Shaping a nanobody against a NUDIX hydrolase

The target, an alphaproteobacterial NUDIX hydrolase or one domain of it: MLNFSRIRQSGILPFRVQDGELWVLLVTSLETQRWIVPKGRLEPGLTARESAEYEAFEEAGVAGRLETASIGSYRYKKRPEKGGAWCLVRVFPMGVEREFDEYPHAGLRTRKWMPIAEAAKTVDDAELGELILKFGESRGESI

The starting binder, a nanobody: QVQLQESGGGLVQPGGSLRLSCAASGTIADMYLLGWYRQAPGKERELVASIFDSGSAKYAESVEGRFTISRDNVKNTLYLQMNSLKPEDTAMYYCRDEQTSSWGQGTQVTVSS

Folding the sequences together gives this model.
């Protein structure tokens, strides 16, 4: 096989700018409490972008302006008890406009706003950390 | 919590149509994301369609092009228009308020072969 990924997922990098500083929202995974972005499998009939919007609400309780272009993708490997398959996650930034207190995974996941550098350091997946830094650099160049 | 009540189910021939309704005790216009789910005997409950407050809708592949989800804020009702029905669409159909995870009691749709 030329590609180890068996599962394609969509993810969202929720962000806001506060006092000229870029902040992103991370959530914990359900079982291992690892810091990740909201993400899930592509739903049949939906684009990766549309799937990411659904996951942002379900997992992080946020909504806002999804950007048209993804910031890239990252890979991670599922734990052996989950089959150990590689996953490829395509990530879309979302400028958060609404934050809900009540949403499907409220109380099941922790969500936390972090500056770019802290977020990149906090996530367990190195490629996700690199993607977060790349996102921050692209926005700093625009300022 | 939000009270939901489905109606409009029934027996229909293959190729026929039905329109399901879901009445809510809360204001549907204020509900961010609403969905229709179905559960066939011996199977897990599965998402059929969902609709955001913007009007953006999403559909399971198995119903794409045949079903249309909509909401009417004046009548405070969520709808599922089901066309070109097939025997495999036979199931109990439920509406859900995704924000509160509130479910209705369900309405049976049976497509006779």
């Amino acid at each position: 096989m030329l590609n180890f990924s068996r599962i394609r997922q969509s993810g969202i990098l929720p962000f806001r700018v506060q006092d000229g500083e870029l902040w992103v929202l991370l959530v914990t995974s359900l079982e291992t409490q690892r810091w990740i972005v909201p993400k899930g499998r592509l739903e049949p009939g939906l684009t990766a972008r549309e799937s990411a919007e659904y996951e942002a609400f379900e997992e992080a309780g946020v909504a806002g302006r999804l950007e048209t272009a993804s910031i890239g993708s990252y890979r991670y490997k599922k734990r052996p008890e989950k089959g150990g398959a590689w996953c490829l996650v395509r990530v879309f930034p979302m400028g958060v406009e609404r934050e809900f207190d009540e949403y499907p995974h409220a109380g099941l996941r922790t969500r936390k706003w972090m500056p770019i550098a802290e977020a990149a350091k906090t996530v367990d997946d190195a490629e996700l950390g690199e993607l977060i830094l790349k996102f921050g650099e692209s926005r700093g160049e625009s300022i | 919590q939000v009270q939901l009540q489905e109606s409009g189910g029934g027996l229909v021939q293959p190729g026929g149509s039905l329109r399901l309704s879901c009445a809510a005790s809360g204001t549907i216009a204020d509900m961010y994301l609403l969905g229709w789910y179905r559960q066939a005997p011996g199977k897990e409950r599965e998402l059929v369609a969902s609709i955001f407050d913007s009007g953006s809708a999403k559909y399971a592949e198995s119903v794409e092009g045949r079903f249309t989800i909509s909401r009417d804020n004046v009548k405070n009702t969520l709808y599922l228009q089901m066309n070109s029905l097939k025997p495999e669409d036979t199931a109990m159909y439920y509406c859900r308020d995704e924000q509160t995870s509130s479910w209705g009691q369900g309405t049976q749709v049976t497509v006779s072969s």

The target site comprises Glu53, Tyr54 and Phe57 in helices, Ala63 and Arg98 in strands, and Glu43 and Phe100 through Pro104 in loops. Numbering runs sequentially along each chain, without an antibody scheme. Every structure and every effect on binding here comes from computation, not experiment. Each variant is built on the running best and compared with it.

With asparagine in place of Gln99, a binder CDR3 residue that rests against target Phe57 and Glu102 and hydrogen-bonds to the Glu102 backbone, is binding tighter or looser? Far tighter, by prediction, and this becomes the running best. Asn99 keeps the Phe57 contact and the hydrogen bond, and adds a backbone-to-backbone hydrogen bond with target Tyr103. The pose shifts, and binder Lys58 reaches target Tyr54 and forms a salt bridge with Glu43. The shorter amide may let the two backbones draw together.

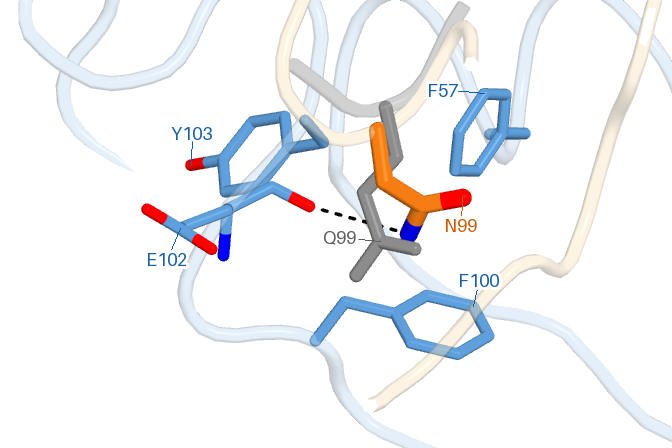
Asparagine in place of Gln99 near target Phe57, Glu102 and Tyr103, with the old side chain gray, the new one orange and target residues blue. Dashes in these pictures mark polar contacts in a single prediction; the text follows the consensus of the predictions, so the two can differ.

Binder Tyr32, in CDR1, lies against target Phe57, Ala63, Arg98 and Phe100. Would tryptophan in its place help or hurt? It is predicted to hurt badly. No reliable binding pose emerges, perhaps because the double ring fits poorly among these neighbours.

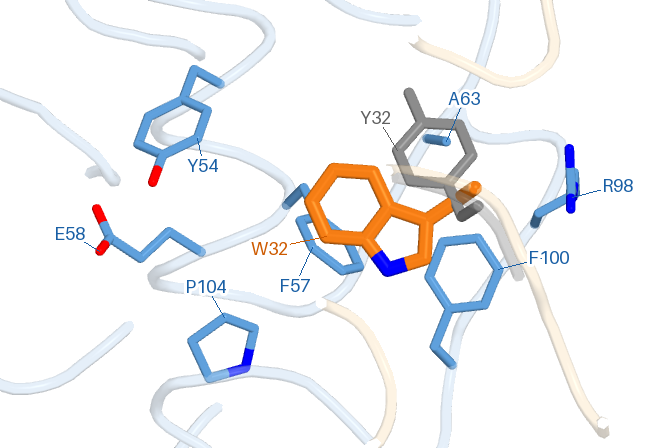
Tryptophan in place of Tyr32, overlaid on the earlier pose near target Phe57, Ala63, Arg98 and Phe100.

Next door, binder Leu33 touches the rings of target Tyr54 and Phe57. If built, would a variant with threonine there beat the running best? Probably not; it is expected to fall far short. Its placement is uncertain, and a small, polar side chain plausibly covers those rings less well.

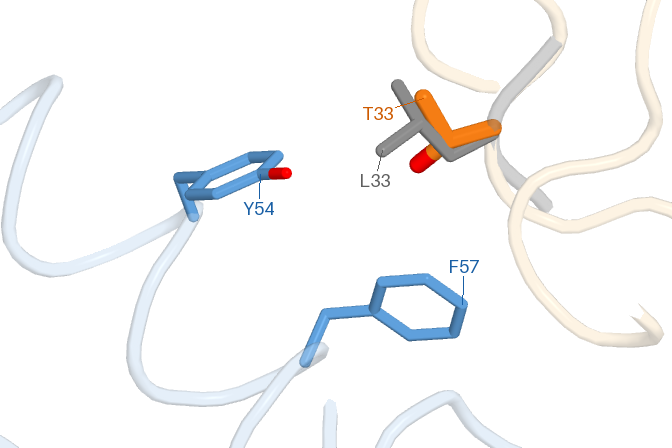
Threonine in place of Leu33, overlaid on the earlier pose beside target Tyr54 and Phe57.

Does methionine in place of Leu33, facing the same two rings, bind more tightly or more loosely? Much more loosely, the model predicts, again without a dependable pose. Methionine is hydrophobic but unbranched and flexible, so greasiness alone seems insufficient.

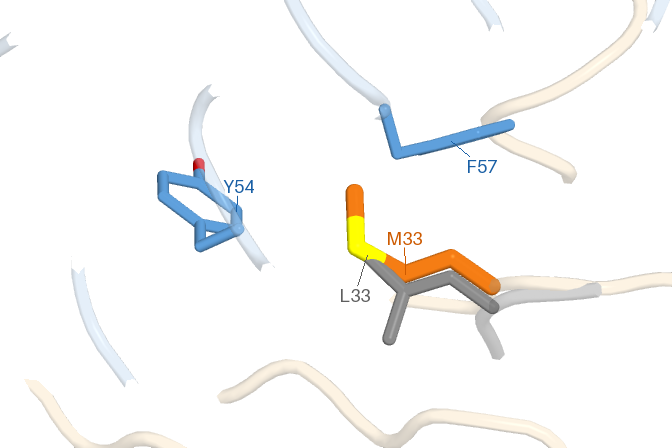
Methionine in place of Leu33, beside target Tyr54 and Phe57.

Would methionine in place of Asp30, a binder CDR1 residue touching target Phe100, help or hurt? It hurts predicted binding greatly. The complex cannot be modelled with confidence. Methionine often pairs well with aromatic rings, but a long, nonpolar side chain may not suit this spot in the loop.

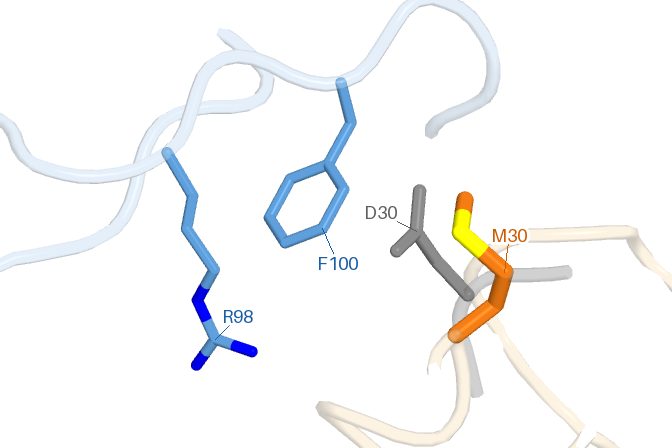
Methionine in place of Asp30, near target Arg98 and Phe100.

Would isoleucine in place of binder Leu33, against target Tyr54 and Phe57, outdo the running best? Probably not; it is computed to be far weaker, with no trustworthy pose. Isoleucine matches leucine in size but branches nearer the backbone, which suggests that this position reads shape closely.

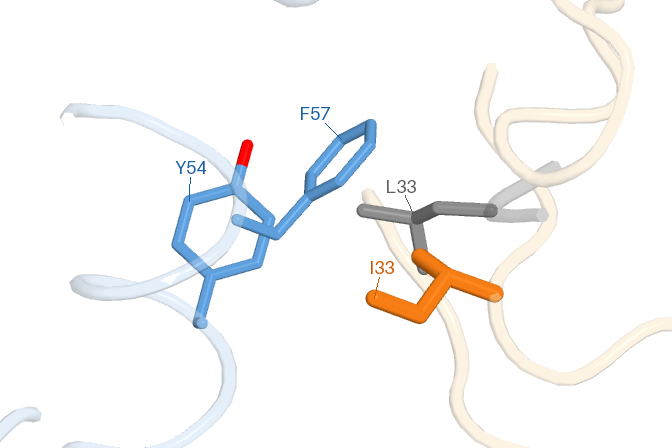
Isoleucine in place of Leu33, beside target Tyr54 and Phe57.

Binder Ala29, in CDR1, makes no steady target contact. With lysine in its place, is the grip tighter or looser? Tighter, by prediction, and the substitution is carried forward. Lys29 only grazes target Glu102, and the salt bridge from binder Lys58 to target Glu43 is lost. These contacts do not explain the gain, though a positive charge near acidic target Asp101 and Glu102 may contribute.

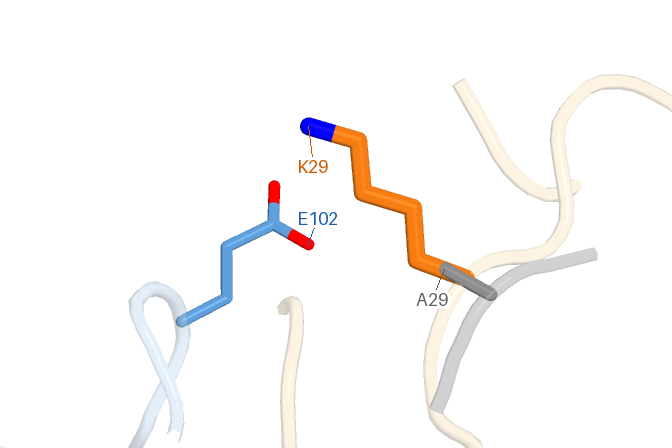
Lysine in place of Ala29, near target Glu102.

Would serine in place of Thr100, a binder CDR3 residue resting on target Glu102, help or hurt? Neither, really; predicted binding is about the same, and the running best stands. Serine only brushes Glu102, so threonine's extra methyl group appears to matter little.

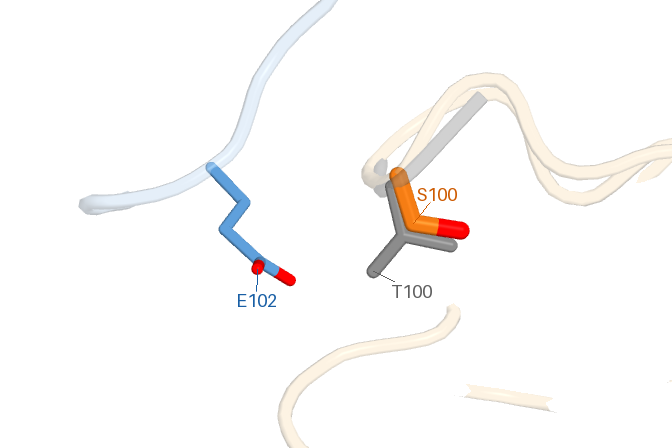
Serine in place of Thr100, near target Glu102.

Suppose that same serine comes with leucine in place of binder Tyr32, which here touches target Phe57, Ala63 and Phe100. Would the pair beat the running best? Probably not; it is predicted to fall far short, with no settled pose. Since the serine alone is neutral, leucine is the likely cause, perhaps because it cannot reproduce tyrosine's flat ring and hydroxyl.

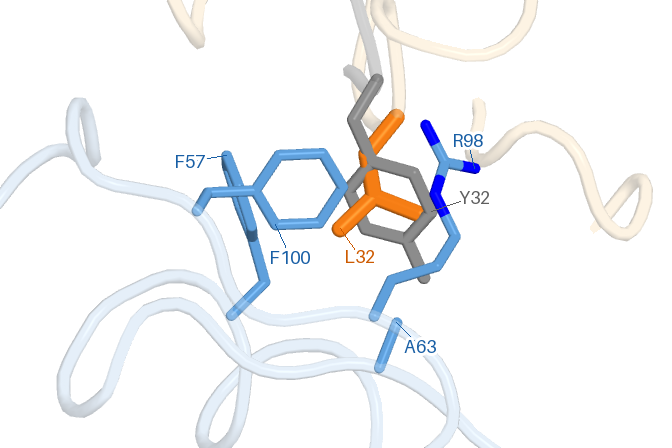
Leucine in place of Tyr32, near target Phe57, Ala63, Arg98 and Phe100.

Binder Glu98, in CDR3, leans on target Phe57. Does tyrosine in its place tighten or loosen binding? It loosens it greatly in the prediction, and the pose is unreliable. Ring-on-ring packing is often favorable, but extra bulk may be hard to accommodate here.

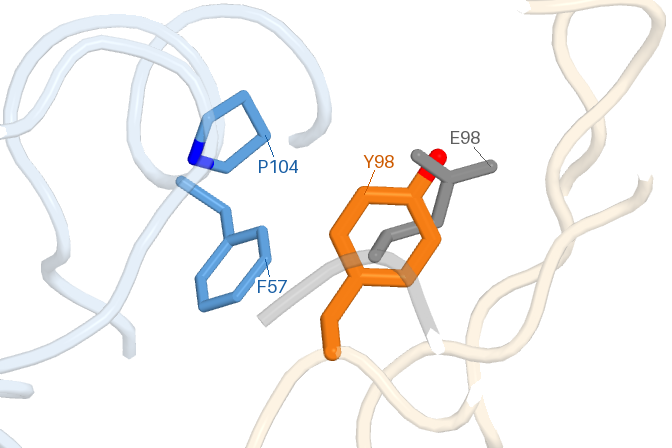
Tyrosine in place of Glu98, near target Phe57 and Pro104.

Would tryptophan in place of Glu98, at that same Phe57 contact, help or hurt? Hurt, and by a large computed margin. Trp98 touches target Tyr54 and Phe57, and binder framework residue Leu47 gains contacts with target Leu46 and Tyr54. However, binder Leu33 loses Phe57, and binder Lys58 loses Leu46 and Tyr54. The large ring seems to win its contacts at the expense of others.

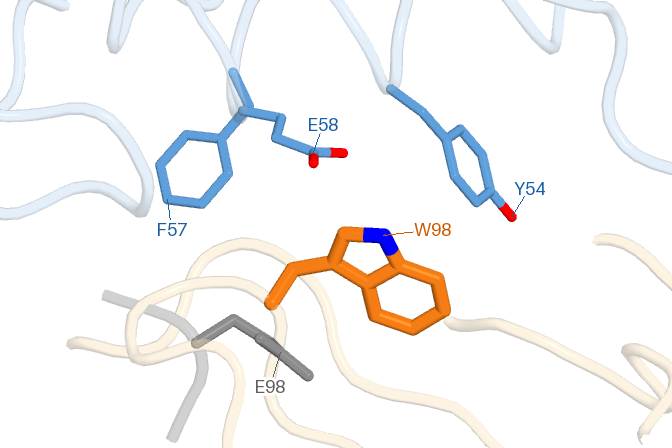
Tryptophan in place of Glu98, near target Tyr54, Phe57 and Glu58.

Binder Ser50, in CDR2, hydrogen-bonds to target Tyr54. Would asparagine in its place, together with tyrosine in place of Glu98 beside target Phe57, beat the running best? Probably not; the expected binding is weaker. Asn50 keeps the hydrogen bond and also nestles against Tyr54, while Tyr98 touches Phe57. The tyrosine, harmful on its own, is the likelier liability.

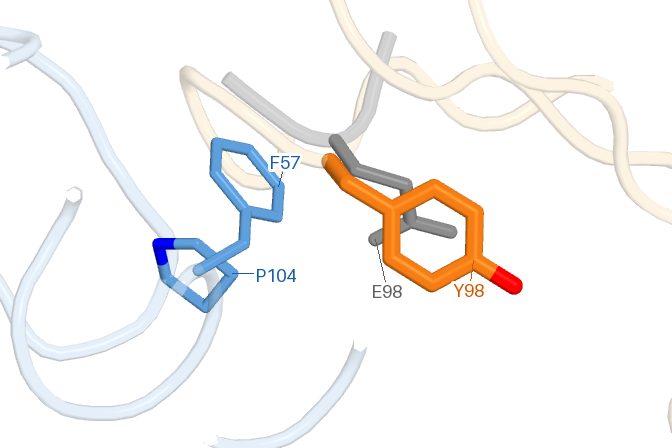
Tyrosine in place of Glu98 in the double variant, near target Phe57 and Pro104.

What about asparagine in place of Ser50, at target Tyr54, with serine in place of Thr100, at target Glu102: tighter or looser? Tighter, as modelled, and both enter the running best. Asn50 both hydrogen-bonds to Tyr54 and presses against it, while Ser100 skims Glu102. Binder Lys29 gains a salt bridge with target Asp101, and binder Lys58 regains its bridge with Glu43. Because the serine alone is neutral, asparagine's fuller contact probably drives the gain, although it is never tested singly.

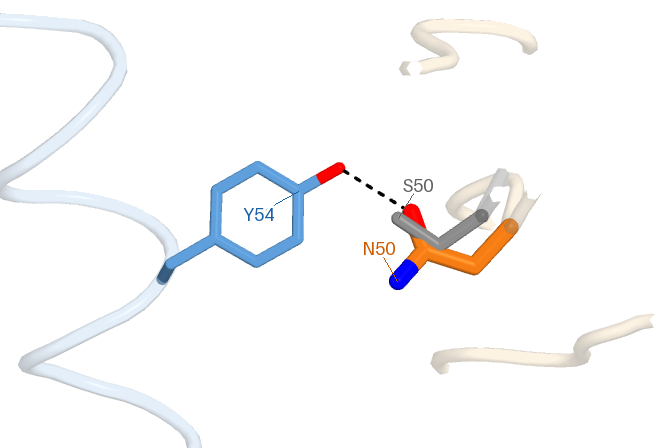
Asparagine in place of Ser50, beside target Tyr54.

Binder Asn99 touches target Phe57 and Glu102 and hydrogen-bonds to the backbone at Glu102 and Tyr103. Would phenylalanine in its place help or hurt? It is predicted to hurt severely, leaving no credible pose. The ring cannot donate a hydrogen bond as an amide can, and it may hold the backbones apart.

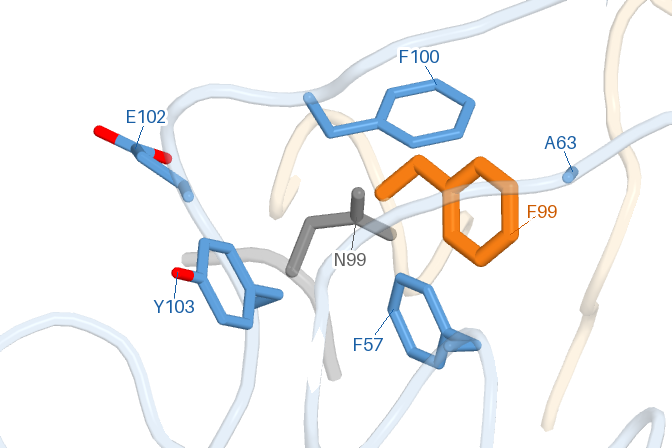
Phenylalanine in place of Asn99, near target Phe57, Glu102 and Tyr103.

Binder Asp30 touches target Phe100, and binder Tyr32 touches Phe57, Ala63, Arg98 and Phe100. Would leucine in place of Asp30 with phenylalanine in place of Tyr32 beat the running best? Probably not; predicted binding is far weaker and the pose is doubtful. The greasier residue at 30, the missing hydroxyl at 32, or both could be responsible.

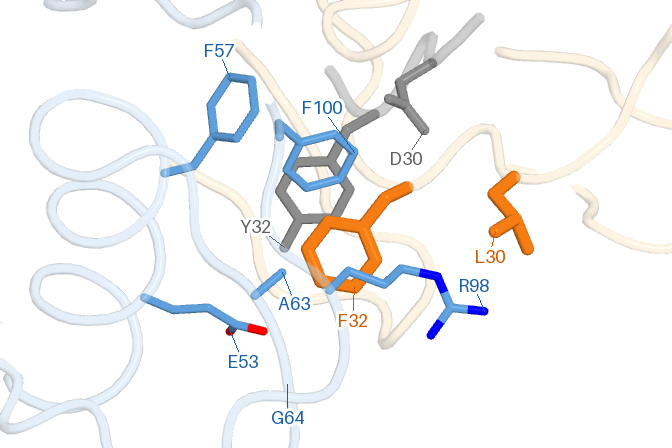
Leucine in place of Asp30 and phenylalanine in place of Tyr32, near target Phe57, Ala63, Arg98 and Phe100.

With serine in place of binder Asp30, against target Phe100, is binding tighter or looser? Neither; it is computed to be about even, so aspartate stays. Ser30 still touches Phe100, though binder Lys29 loses its salt bridge with target Asp101. A small polar residue seems to suffice, with or without a charge.

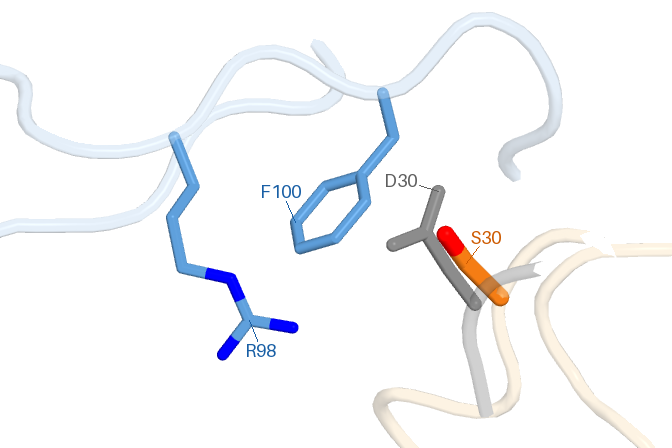
Serine in place of Asp30, near target Arg98 and Phe100.

The best design overall carries Lys29, Asn50, Asn99 and Ser100. Its modelled interface is confident, and it is predicted to bind far better than the starting nanobody.

Its sequence: QVQLQESGGGLVQPGGSLRLSCAASGTIKDMYLLGWYRQAPGKERELVANIFDSGSAKYAESVEGRFTISRDNVKNTLYLQMNSLKPEDTAMYYCRDENSSSWGQGTQVTVSS

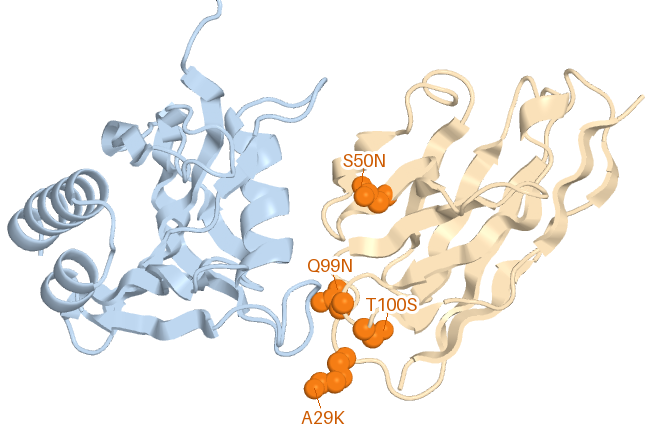
The final complex, with the target pale blue, the binder pale orange and side chains that differ from the start as orange spheres.

Against this target, the predictions favor a close fit around its aromatic Tyr54, Phe57 and Phe100. On the binder, that means tyrosine at 32, leucine at 33 and glutamate at 98, where every replacement tried fares worse. They favor asparagine at 99, which pairs with the target backbone at Glu102 and Tyr103, and probably at 50, against Tyr54. Binder position 30 suits a small polar residue, and 100 accepts serine or threonine.

Around this core, lysine is favored at binder position 29, near the target's acidic loop. Binder Phe52 against target Glu53 and Tyr54, and the salt bridges from binder Asp53 to target Arg98 and binder Lys58 to target Glu43, complete the modelled interface, though these positions go untested. The predictions argue against aromatic rings at binder 98 or 99, a larger ring at 32, a long hydrophobic residue at 30, and even conservative swaps at 33.